Interviewer: What is the target, and where does the binder sit?

Designer: It is a PPOX class F420-dependent oxidoreductase of the TIGR03668 family, from Actinomycetota. The site combines a nonpolar patch with charged loops.

Interviewer: The target sequence is: MDEERWDAEALELARVARLATVGVDGAPALVPICFAVVDGWVGGAVDHKPKRTGQLRRLDDMDTTGTATVLVDHYDDDDWSQLWWVRIRGRAVVHRERDEEAEAVLAALAAKYAQYRTHPPAGAVYRVAMDEVRSWRATTGA

The starting 70-residue minibinder is: MLTPEEATKEFFEIVASSKGKKDLAEKLKDTEVLRTLRAALNDDDYEFESEDAYVMIFATIDQLEQLGKI

Folding the sequences together gives this model.
Amino acid sequence: MDEERWDAEALELARVARLATVGVDGAPALVPICFAVVDGWVGGAVDHKPKRTGQLRRLDDMDTTGTATVLVDHYDDDDWSQLWWVRIRGRAVVHRERDEEAEAVLAALAAKYAQYRTHPPAGAVYRVAMDEVRSWRATTGA
Amino acid sequence: MLTPEEATKEFFEIVASSKGKKDLAEKLKDTEVLRTLRAALNDDDYEFESEDAYVMIFATIDQLEQLGKI
Repeated sequence: MDEERWDAEALELARVARLATVGVDGAPALVPICFAVVDGWVGGAVDHKPKRTGQLRRLDDMDTTGTATVLVDHYDDDDWSQLWWVRIRGRAVVHRERDEEAEAVLAALAAKYAQYRTHPPAGAVYRVAMDEVRSWRATTGA
Repeated sequence: MLTPEEATKEFFEIVASSKGKKDLAEKLKDTEVLRTLRAALNDDDYEFESEDAYVMIFATIDQLEQLGKI
């Protein structure tokens, strides 16, 4: 399997990513996110079901810098030959209104997560372009 | 009877002590922790204390269910 196909399959199966943003103060923010890939973008949404202590920071950061980084990884303490990560860096866009691109992200999230089918997120949608994709995986020892 | 807050705490303690998805699934399977969290996820009126907890809980449960482990 070539690297691009493997990366796409890993992102399809993975359920949690880490979103990194940087604001005007230069300090990074990191949060776990649920995500789906749509047309070469990683998409996520702000939700109303949890309390929103830190959600506005990532939106403001993405608006300010126009970029974000997403890391997806897998750790298995029982089998280190299964370790991998995929890192995506690119342009970031925040959709505060439900345009076509935001609706596509929400549809992909609902297709991927049962929770989002029954309790869809009500807040802003954000997307990170897959402008730069890097990955690593442990080699099978034999 | 576990509250959702107690179940959240126990969930992350189980995660922290688990050695992989198989071990985690065995520790969660058929537990009051799992039943309480599924109910909280479906309760329109319940608010989780943080997005981190909410995301990690439902995404982990979803992954284990997709793999047929719980």

How do they meet?

Designer: The binder's fourth helix lies across the patch, while its third helix and the connecting loop make backbone hydrogen bonds. All structures and binding effects here are computed, not measured at the bench. Each step mutates the reference, meaning the best binder so far, and is judged against it.

Interviewer: What does D44L/F58V do? Loop residue Asp44 hydrogen-bonds to target His119, and Phe58 in the fourth helix contacts target Cys34, Tyr113, Gln115 and Tyr116.

Designer: Predicted binding is weaker, and the binder's placement becomes uncertain. Losing the hydrogen bond, shrinking the ring to valine, or both could be responsible.

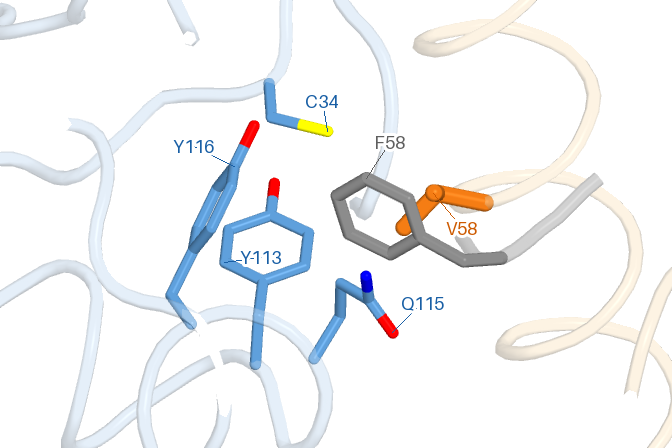
F58V is shown beside target Cys34, Tyr113, Gln115 and Tyr116, with the old side chain gray, the new one orange and target residues blue. Here and below, any dashes link polar atoms that lie close in one sampled model; the discussion ignores those that don't recur across predictions.

Interviewer: And D62A? Asp62, also in the fourth helix, forms a salt bridge with target Arg15.

Designer: The modelled interface deteriorates. Ala62 still touches Arg15 but cannot pair with its charge, which may be the cost. Binder Met56 also leaves target Val16, though binder Glu51 gains contacts with target Val46 and Asp47.

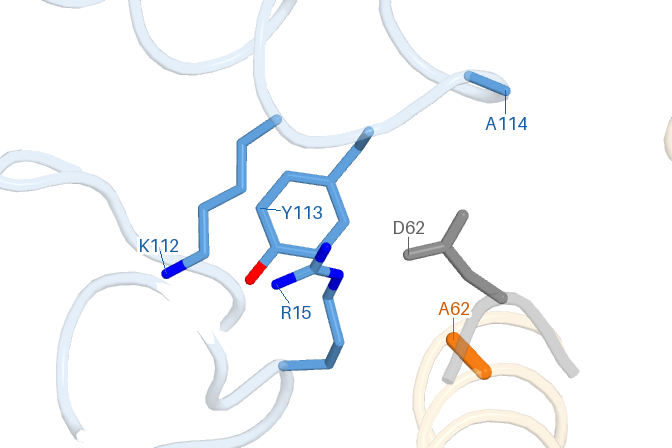
D62A is shown near target Arg15 and Tyr113.

Interviewer: What about F58I/D62A, replacing both the ring beside target Cys34 and that salt bridge?

Designer: Predicted affinity is higher, and this becomes the reference. Ile58 rests against target Cys34, Gln115 and Tyr116, while Ala62 meets target Arg15 and Tyr113. Binder Tyr54 gains a hydrogen bond to target Asp47. Since D62A alone is unfavorable, isoleucine makes the difference in this background, perhaps by fitting more snugly.

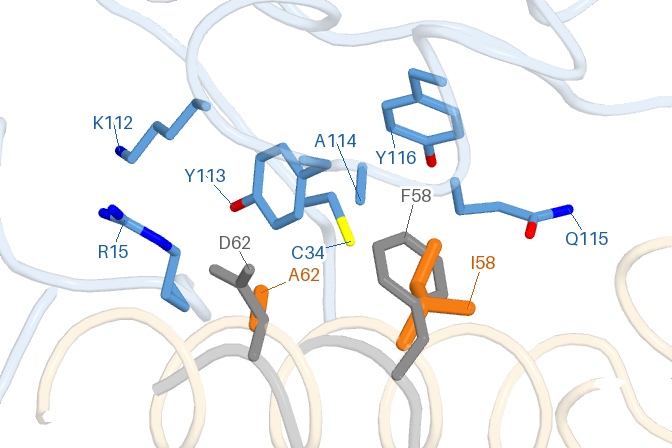
F58I/D62A is shown with target Arg15, Cys34, Tyr113, Gln115 and Tyr116.

Interviewer: How does L41R/E47K fare? Leu41 in the third helix touches target Gln115 and makes a backbone hydrogen bond with it; loop residue Glu47 lies against target Lys51.

Designer: It is far inferior by the score, with no reliable placement. Adding positive charge near the target's lysines may be unfavorable, as may losing leucine's packing.

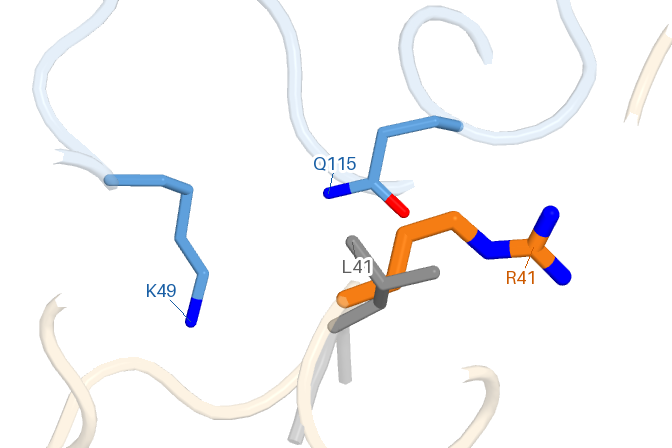
L41R is laid onto the earlier pose beside target Lys49 and Gln115.

Interviewer: Take D44K/A62I. Asp44 bonds to target His119, and Ala62 touches target Arg15 and Tyr113.

Designer: Predicted binding is much weaker, and the new contacts are uncertain. Isoleucine might crowd alanine's space, or lysine might disrupt the His119 bond; the pair cannot separate these.

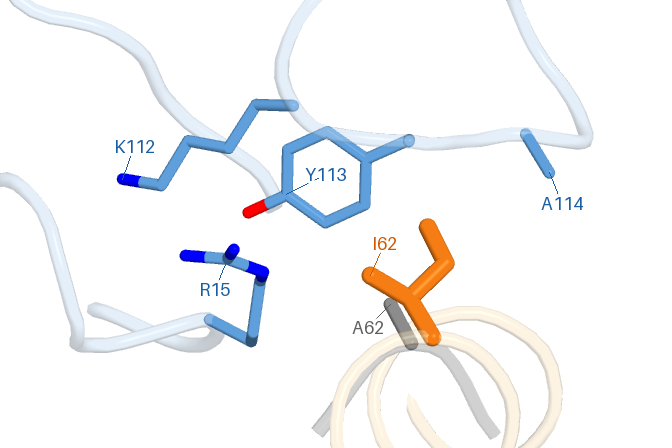
A62I is laid onto the earlier pose near target Arg15 and Tyr113.

Interviewer: And M56V? Met56, in the fourth helix, only grazes target Val16 and Pro32.

Designer: That mutation is predicted to diminish binding. Val56 does settle against Pro32, so the contacts don't explain the loss.

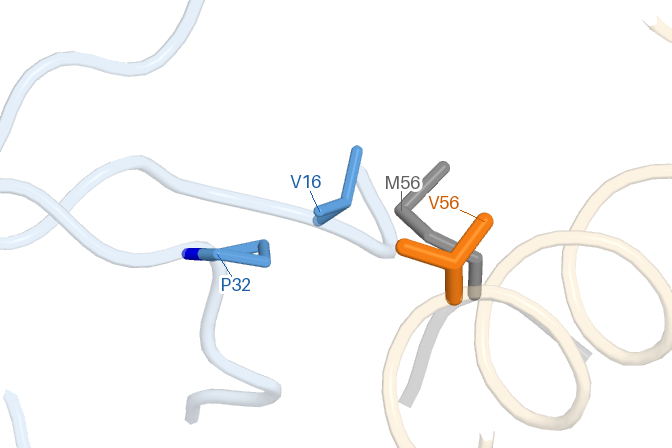
M56V is shown with target Val16 and Pro32.

Interviewer: Y54S/Q63I changes the same helix. Tyr54 hydrogen-bonds to target Asp47 and lies against it, Lys49 and Pro50; Gln63 touches target Arg15. What happens?

Designer: The modelled interface deteriorates sharply, leaving no dependable arrangement. Serine probably cannot cover the surface the ring does, though Q63I may contribute.

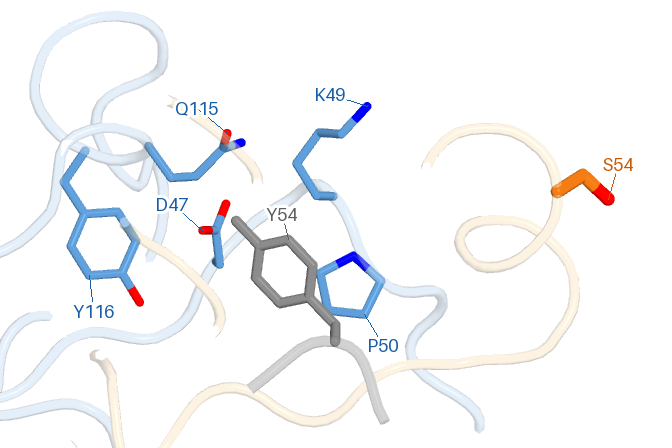
Y54S is laid onto the earlier pose by target Asp47, Lys49 and Pro50.

Interviewer: What of Y54S/M56I, changing that tyrosine along with the methionine brushing target Val16 and Pro32?

Designer: Predicted affinity is far lower. Ser54 hardly reaches target Asp47, Ile56 contacts Pro32, and binder Ala59 loses target Arg15. The missing ring is a plausible cause in both serine variants, but neither isolates it.

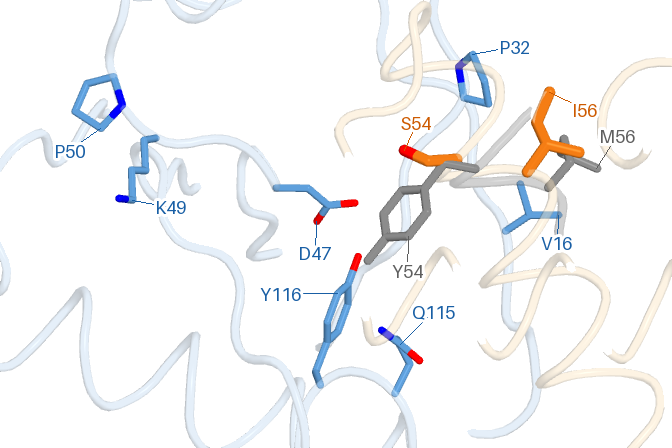
Y54S/M56I is shown with target Val16, Pro32, Asp47, Lys49 and Pro50.

Interviewer: And D43S, in the loop, where Asp43 makes a backbone hydrogen bond to target Lys49?

Designer: Predicted binding is essentially unchanged, so the reference keeps aspartate. Ser43 makes the same bond, which suggests the main chain matters more here than the charge.

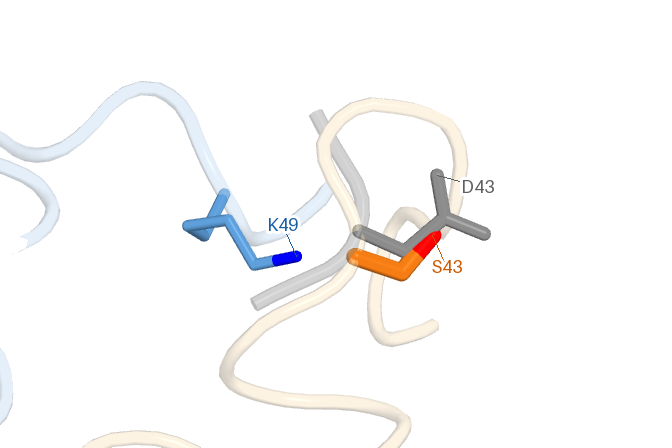
D43S is shown beside target Lys49.

Interviewer: How about D43G/F48A? Besides Asp43's bond, loop residue Phe48 pairs backbones with target Lys49 and Lys51 and leans on target Lys49 and Pro50.

Designer: The pair is predicted to diminish binding greatly, and the binder has no clear position. Glycine's flexibility and the loss of the ring could each loosen a loop whose hydrogen bonds depend on its shape.

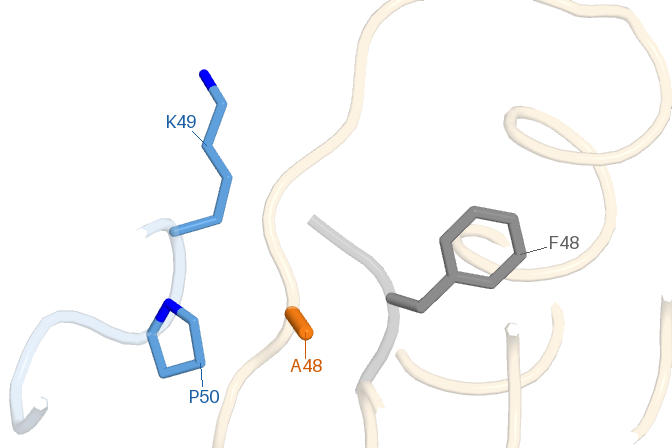
F48A is shown with target Lys49 and Pro50.

Interviewer: What does I58S do, given that Ile58 contacts target Cys34, Gln115 and Tyr116?

Designer: Predicted affinity is much lower, with no trustworthy contacts to read. A small polar side chain probably leaves this largely nonpolar spot unfilled.

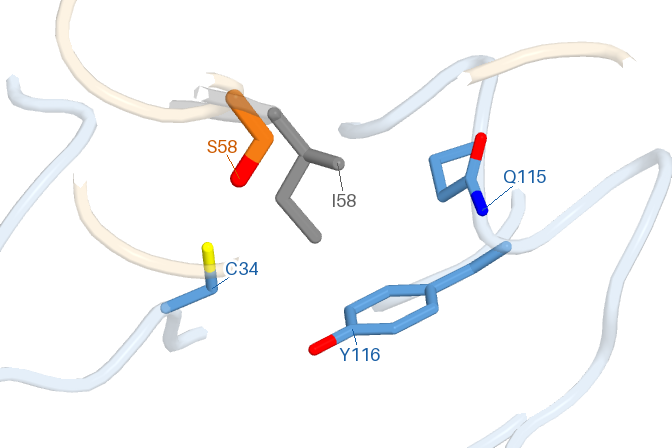
I58S is shown with target Cys34, Gln115 and Tyr116.

Interviewer: And its helix neighbor, A59M? Ala59 sits against target Arg15.

Designer: The variant is far inferior by the score and cannot be placed reliably. The helix likely approaches the target too closely here to admit a long side chain.

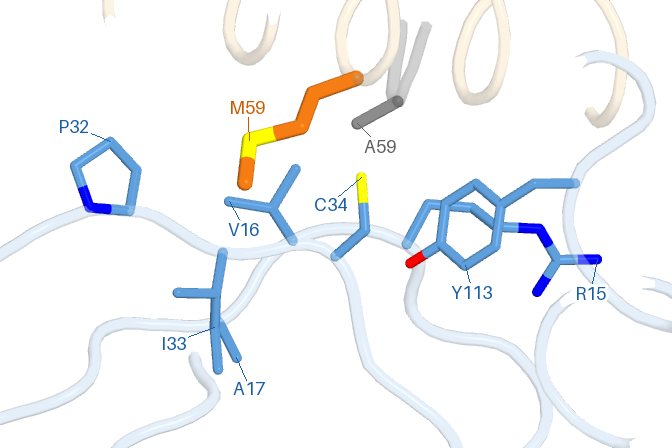
A59M is shown among target Arg15, Val16, Pro32 and Cys34.

Interviewer: Consider N42R/Y54R. Asn42 in the third helix touches target His119 and makes a backbone hydrogen bond with it; Tyr54 covers target Asp47, Lys49 and Pro50.

Designer: Predicted binding is far weaker. Arg42 keeps the His119 contacts, and Arg54 forms a salt bridge with Asp47 but loses Lys49 and Pro50. Some packing elsewhere goes too. A new charge pair may be a poor substitute for the ring, although N42R could share the blame.

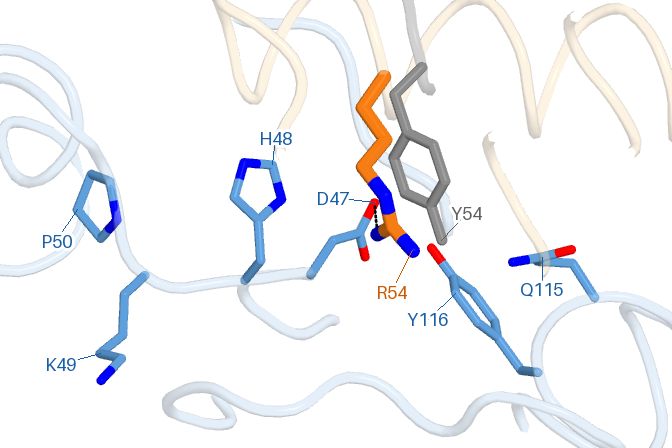
Y54R is shown with target Asp47, Lys49 and Pro50.

Interviewer: What about A59L/A62Q? Both alanines touch target Arg15, and Ala62 also meets target Tyr113.

Designer: The modelled interface deteriorates severely, and no convincing arrangement emerges. Crowding is a reasonable inference, consistent with the other steps that enlarge either alanine.

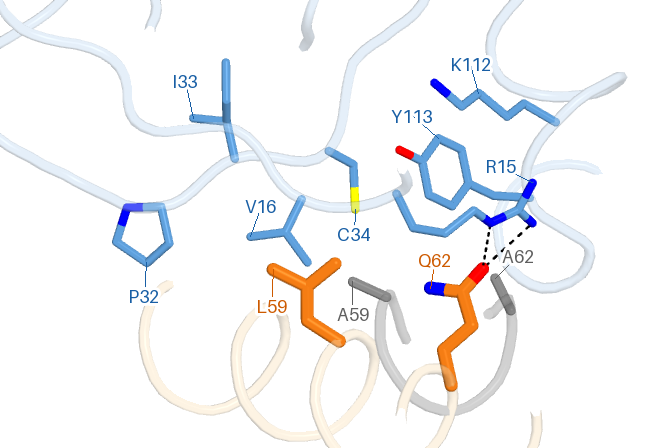
A59L/A62Q is shown near target Arg15, Val16 and Tyr113.

Interviewer: And I58Y, at the isoleucine facing target Cys34, Gln115 and Tyr116?

Designer: It is predicted to diminish binding sharply, with the placement uncertain. Tyrosine may be too bulky and serine too small and polar. A preference for a medium-sized hydrophobic group would also fit the phenylalanine and valine variants, though valine comes with another mutation.

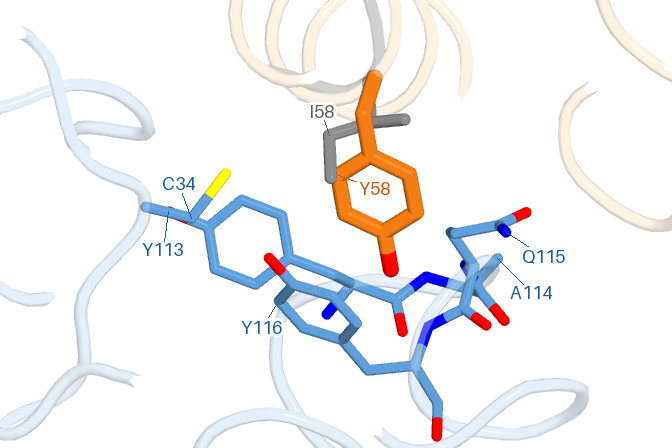
I58Y is laid onto the earlier pose by target Cys34, Tyr113, Gln115 and Tyr116.

Interviewer: How does E51R/Y54F fare? Glu51 in the fourth helix touches target Pro50 and pairs with target Arg58, while Tyr54 hydrogen-bonds to target Asp47.

Designer: Predicted affinity is far lower, and the contacts are unresolved. Arg51 could repel Arg58, and phenylalanine lacks tyrosine's hydrogen-bonding hydroxyl. Either might matter.

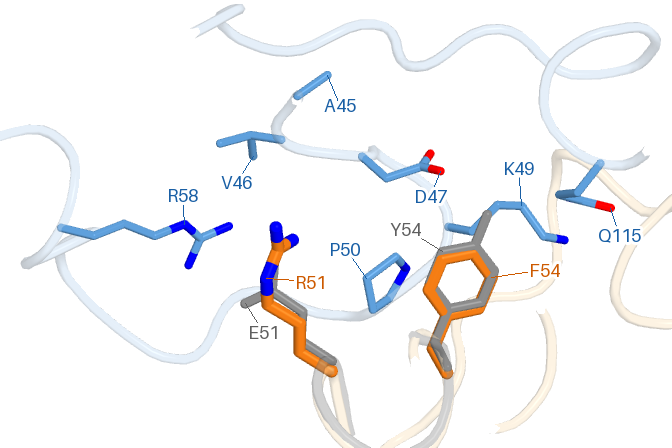
E51R/Y54F is laid onto the earlier pose near target Asp47, Pro50 and Arg58.

Interviewer: What about G20K? Gly20, in the loop after the first helix, has no consistent target contact.

Designer: This is predicted to boost binding and joins the reference. Lys20 lies against target Asp78 and forms a salt bridge with it. The gain probably comes from extending the interface to an acidic loop while preserving the central packing.

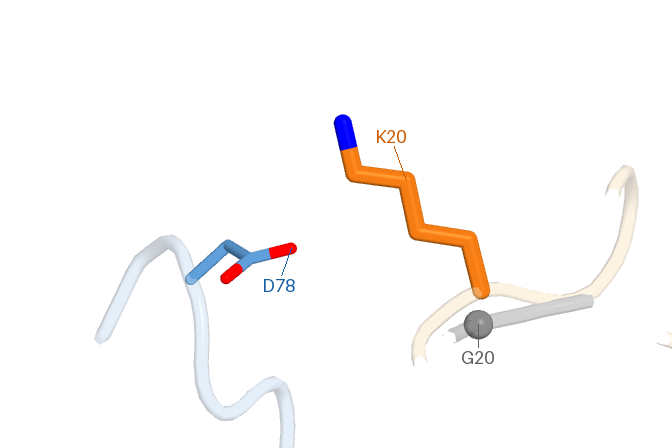
G20K is shown beside target Asp78.

Interviewer: And V15E/D52N? Val15 in the first helix makes no lasting target contact; Asp52 in the fourth touches target Pro32.

Designer: The modelled interface improves, and both mutations are carried forward. Glu15 stays off the interface, Asn52 still touches Pro32, and binder Met56 gains packing against target Val16. A neutral amide may suit that nonpolar surface better than a carboxylate, but neither mutation can be credited alone.

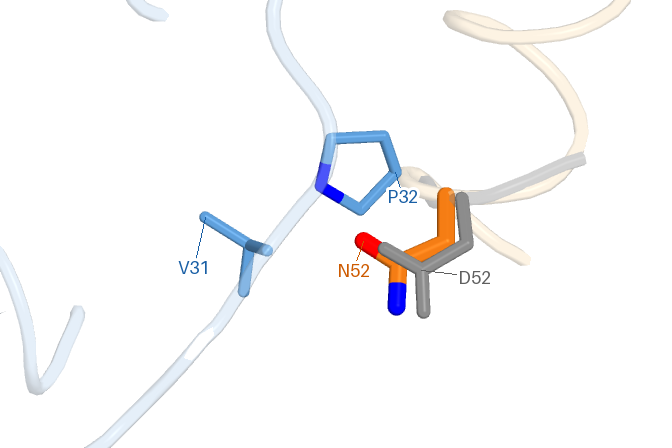
D52N is shown with target Val31 and Pro32.

Interviewer: What does K19R do? Loop residue Lys19 has a salt bridge with target Asp77.

Designer: Predicted affinity is about the same, so lysine stays. Arg19 pairs with both target Asp77 and Asp78. The extra bridge may add little because binder Lys20 already engages Asp78.

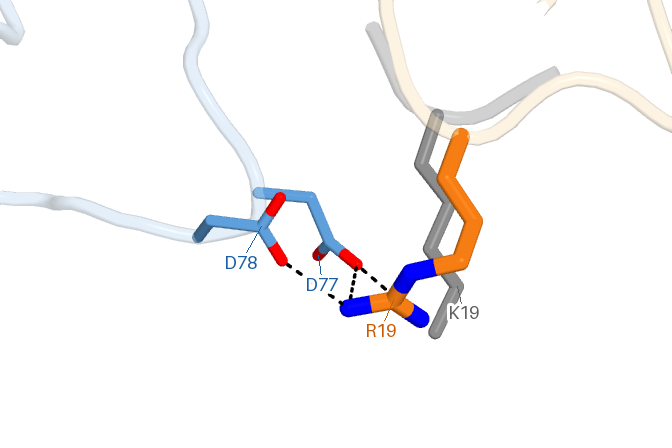
K19R is shown with target Asp77 and Asp78.

Interviewer: Which design is best overall?

Designer: The one carrying V15E/G20K/D52N/F58I/D62A. It is far superior to the start by the score, and its interface is confidently predicted.

Its sequence is: MLTPEEATKEFFEIEASSKKKKDLAEKLKDTEVLRTLRAALNDDDYEFESENAYVMIIATIAQLEQLGKI

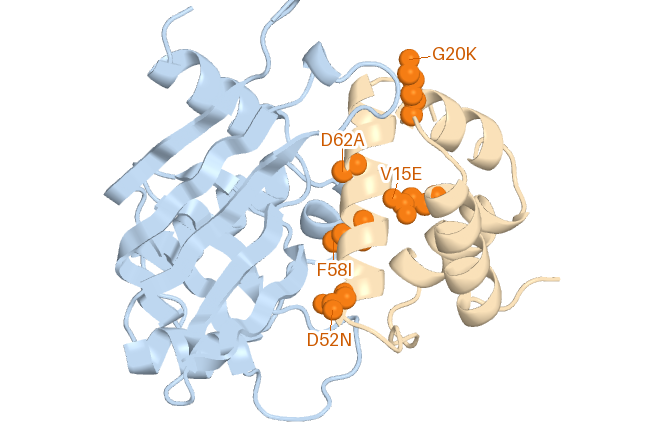
The whole final complex is shown with the target pale blue, the binder pale orange and side chains that differ from the start as orange spheres.

Interviewer: So what does this target want from a binder?

Designer: The predictions favor a closely fitting fourth helix: isoleucine at 58 against target Cys34, Gln115 and Tyr116, with small alanines at 59 and 62 beside target Arg15. Ala62 is favored in the company of Ile58, not by itself. They also favor keeping Tyr54 across target Asp47, Lys49 and Pro50, acidic Glu51 opposite target Arg58, and nonpolar Val55 and Met56 by target Pro32, perhaps with a neutral residue at 52.

Outside that helix, they favor a loop that retains Phe48 and its backbone bonds to target Lys49 and Lys51, plus positive side chains at binder positions 19 and 20 facing target Asp77 and Asp78.

They argue against bulk at binder position 59, serine or tyrosine at 58, and valine at 56. Less certainly, because the evidence comes from paired mutations, they discourage enlarging Ala62, removing the rings at 48 and 54, and putting positive charge near the target's lysines or Arg58.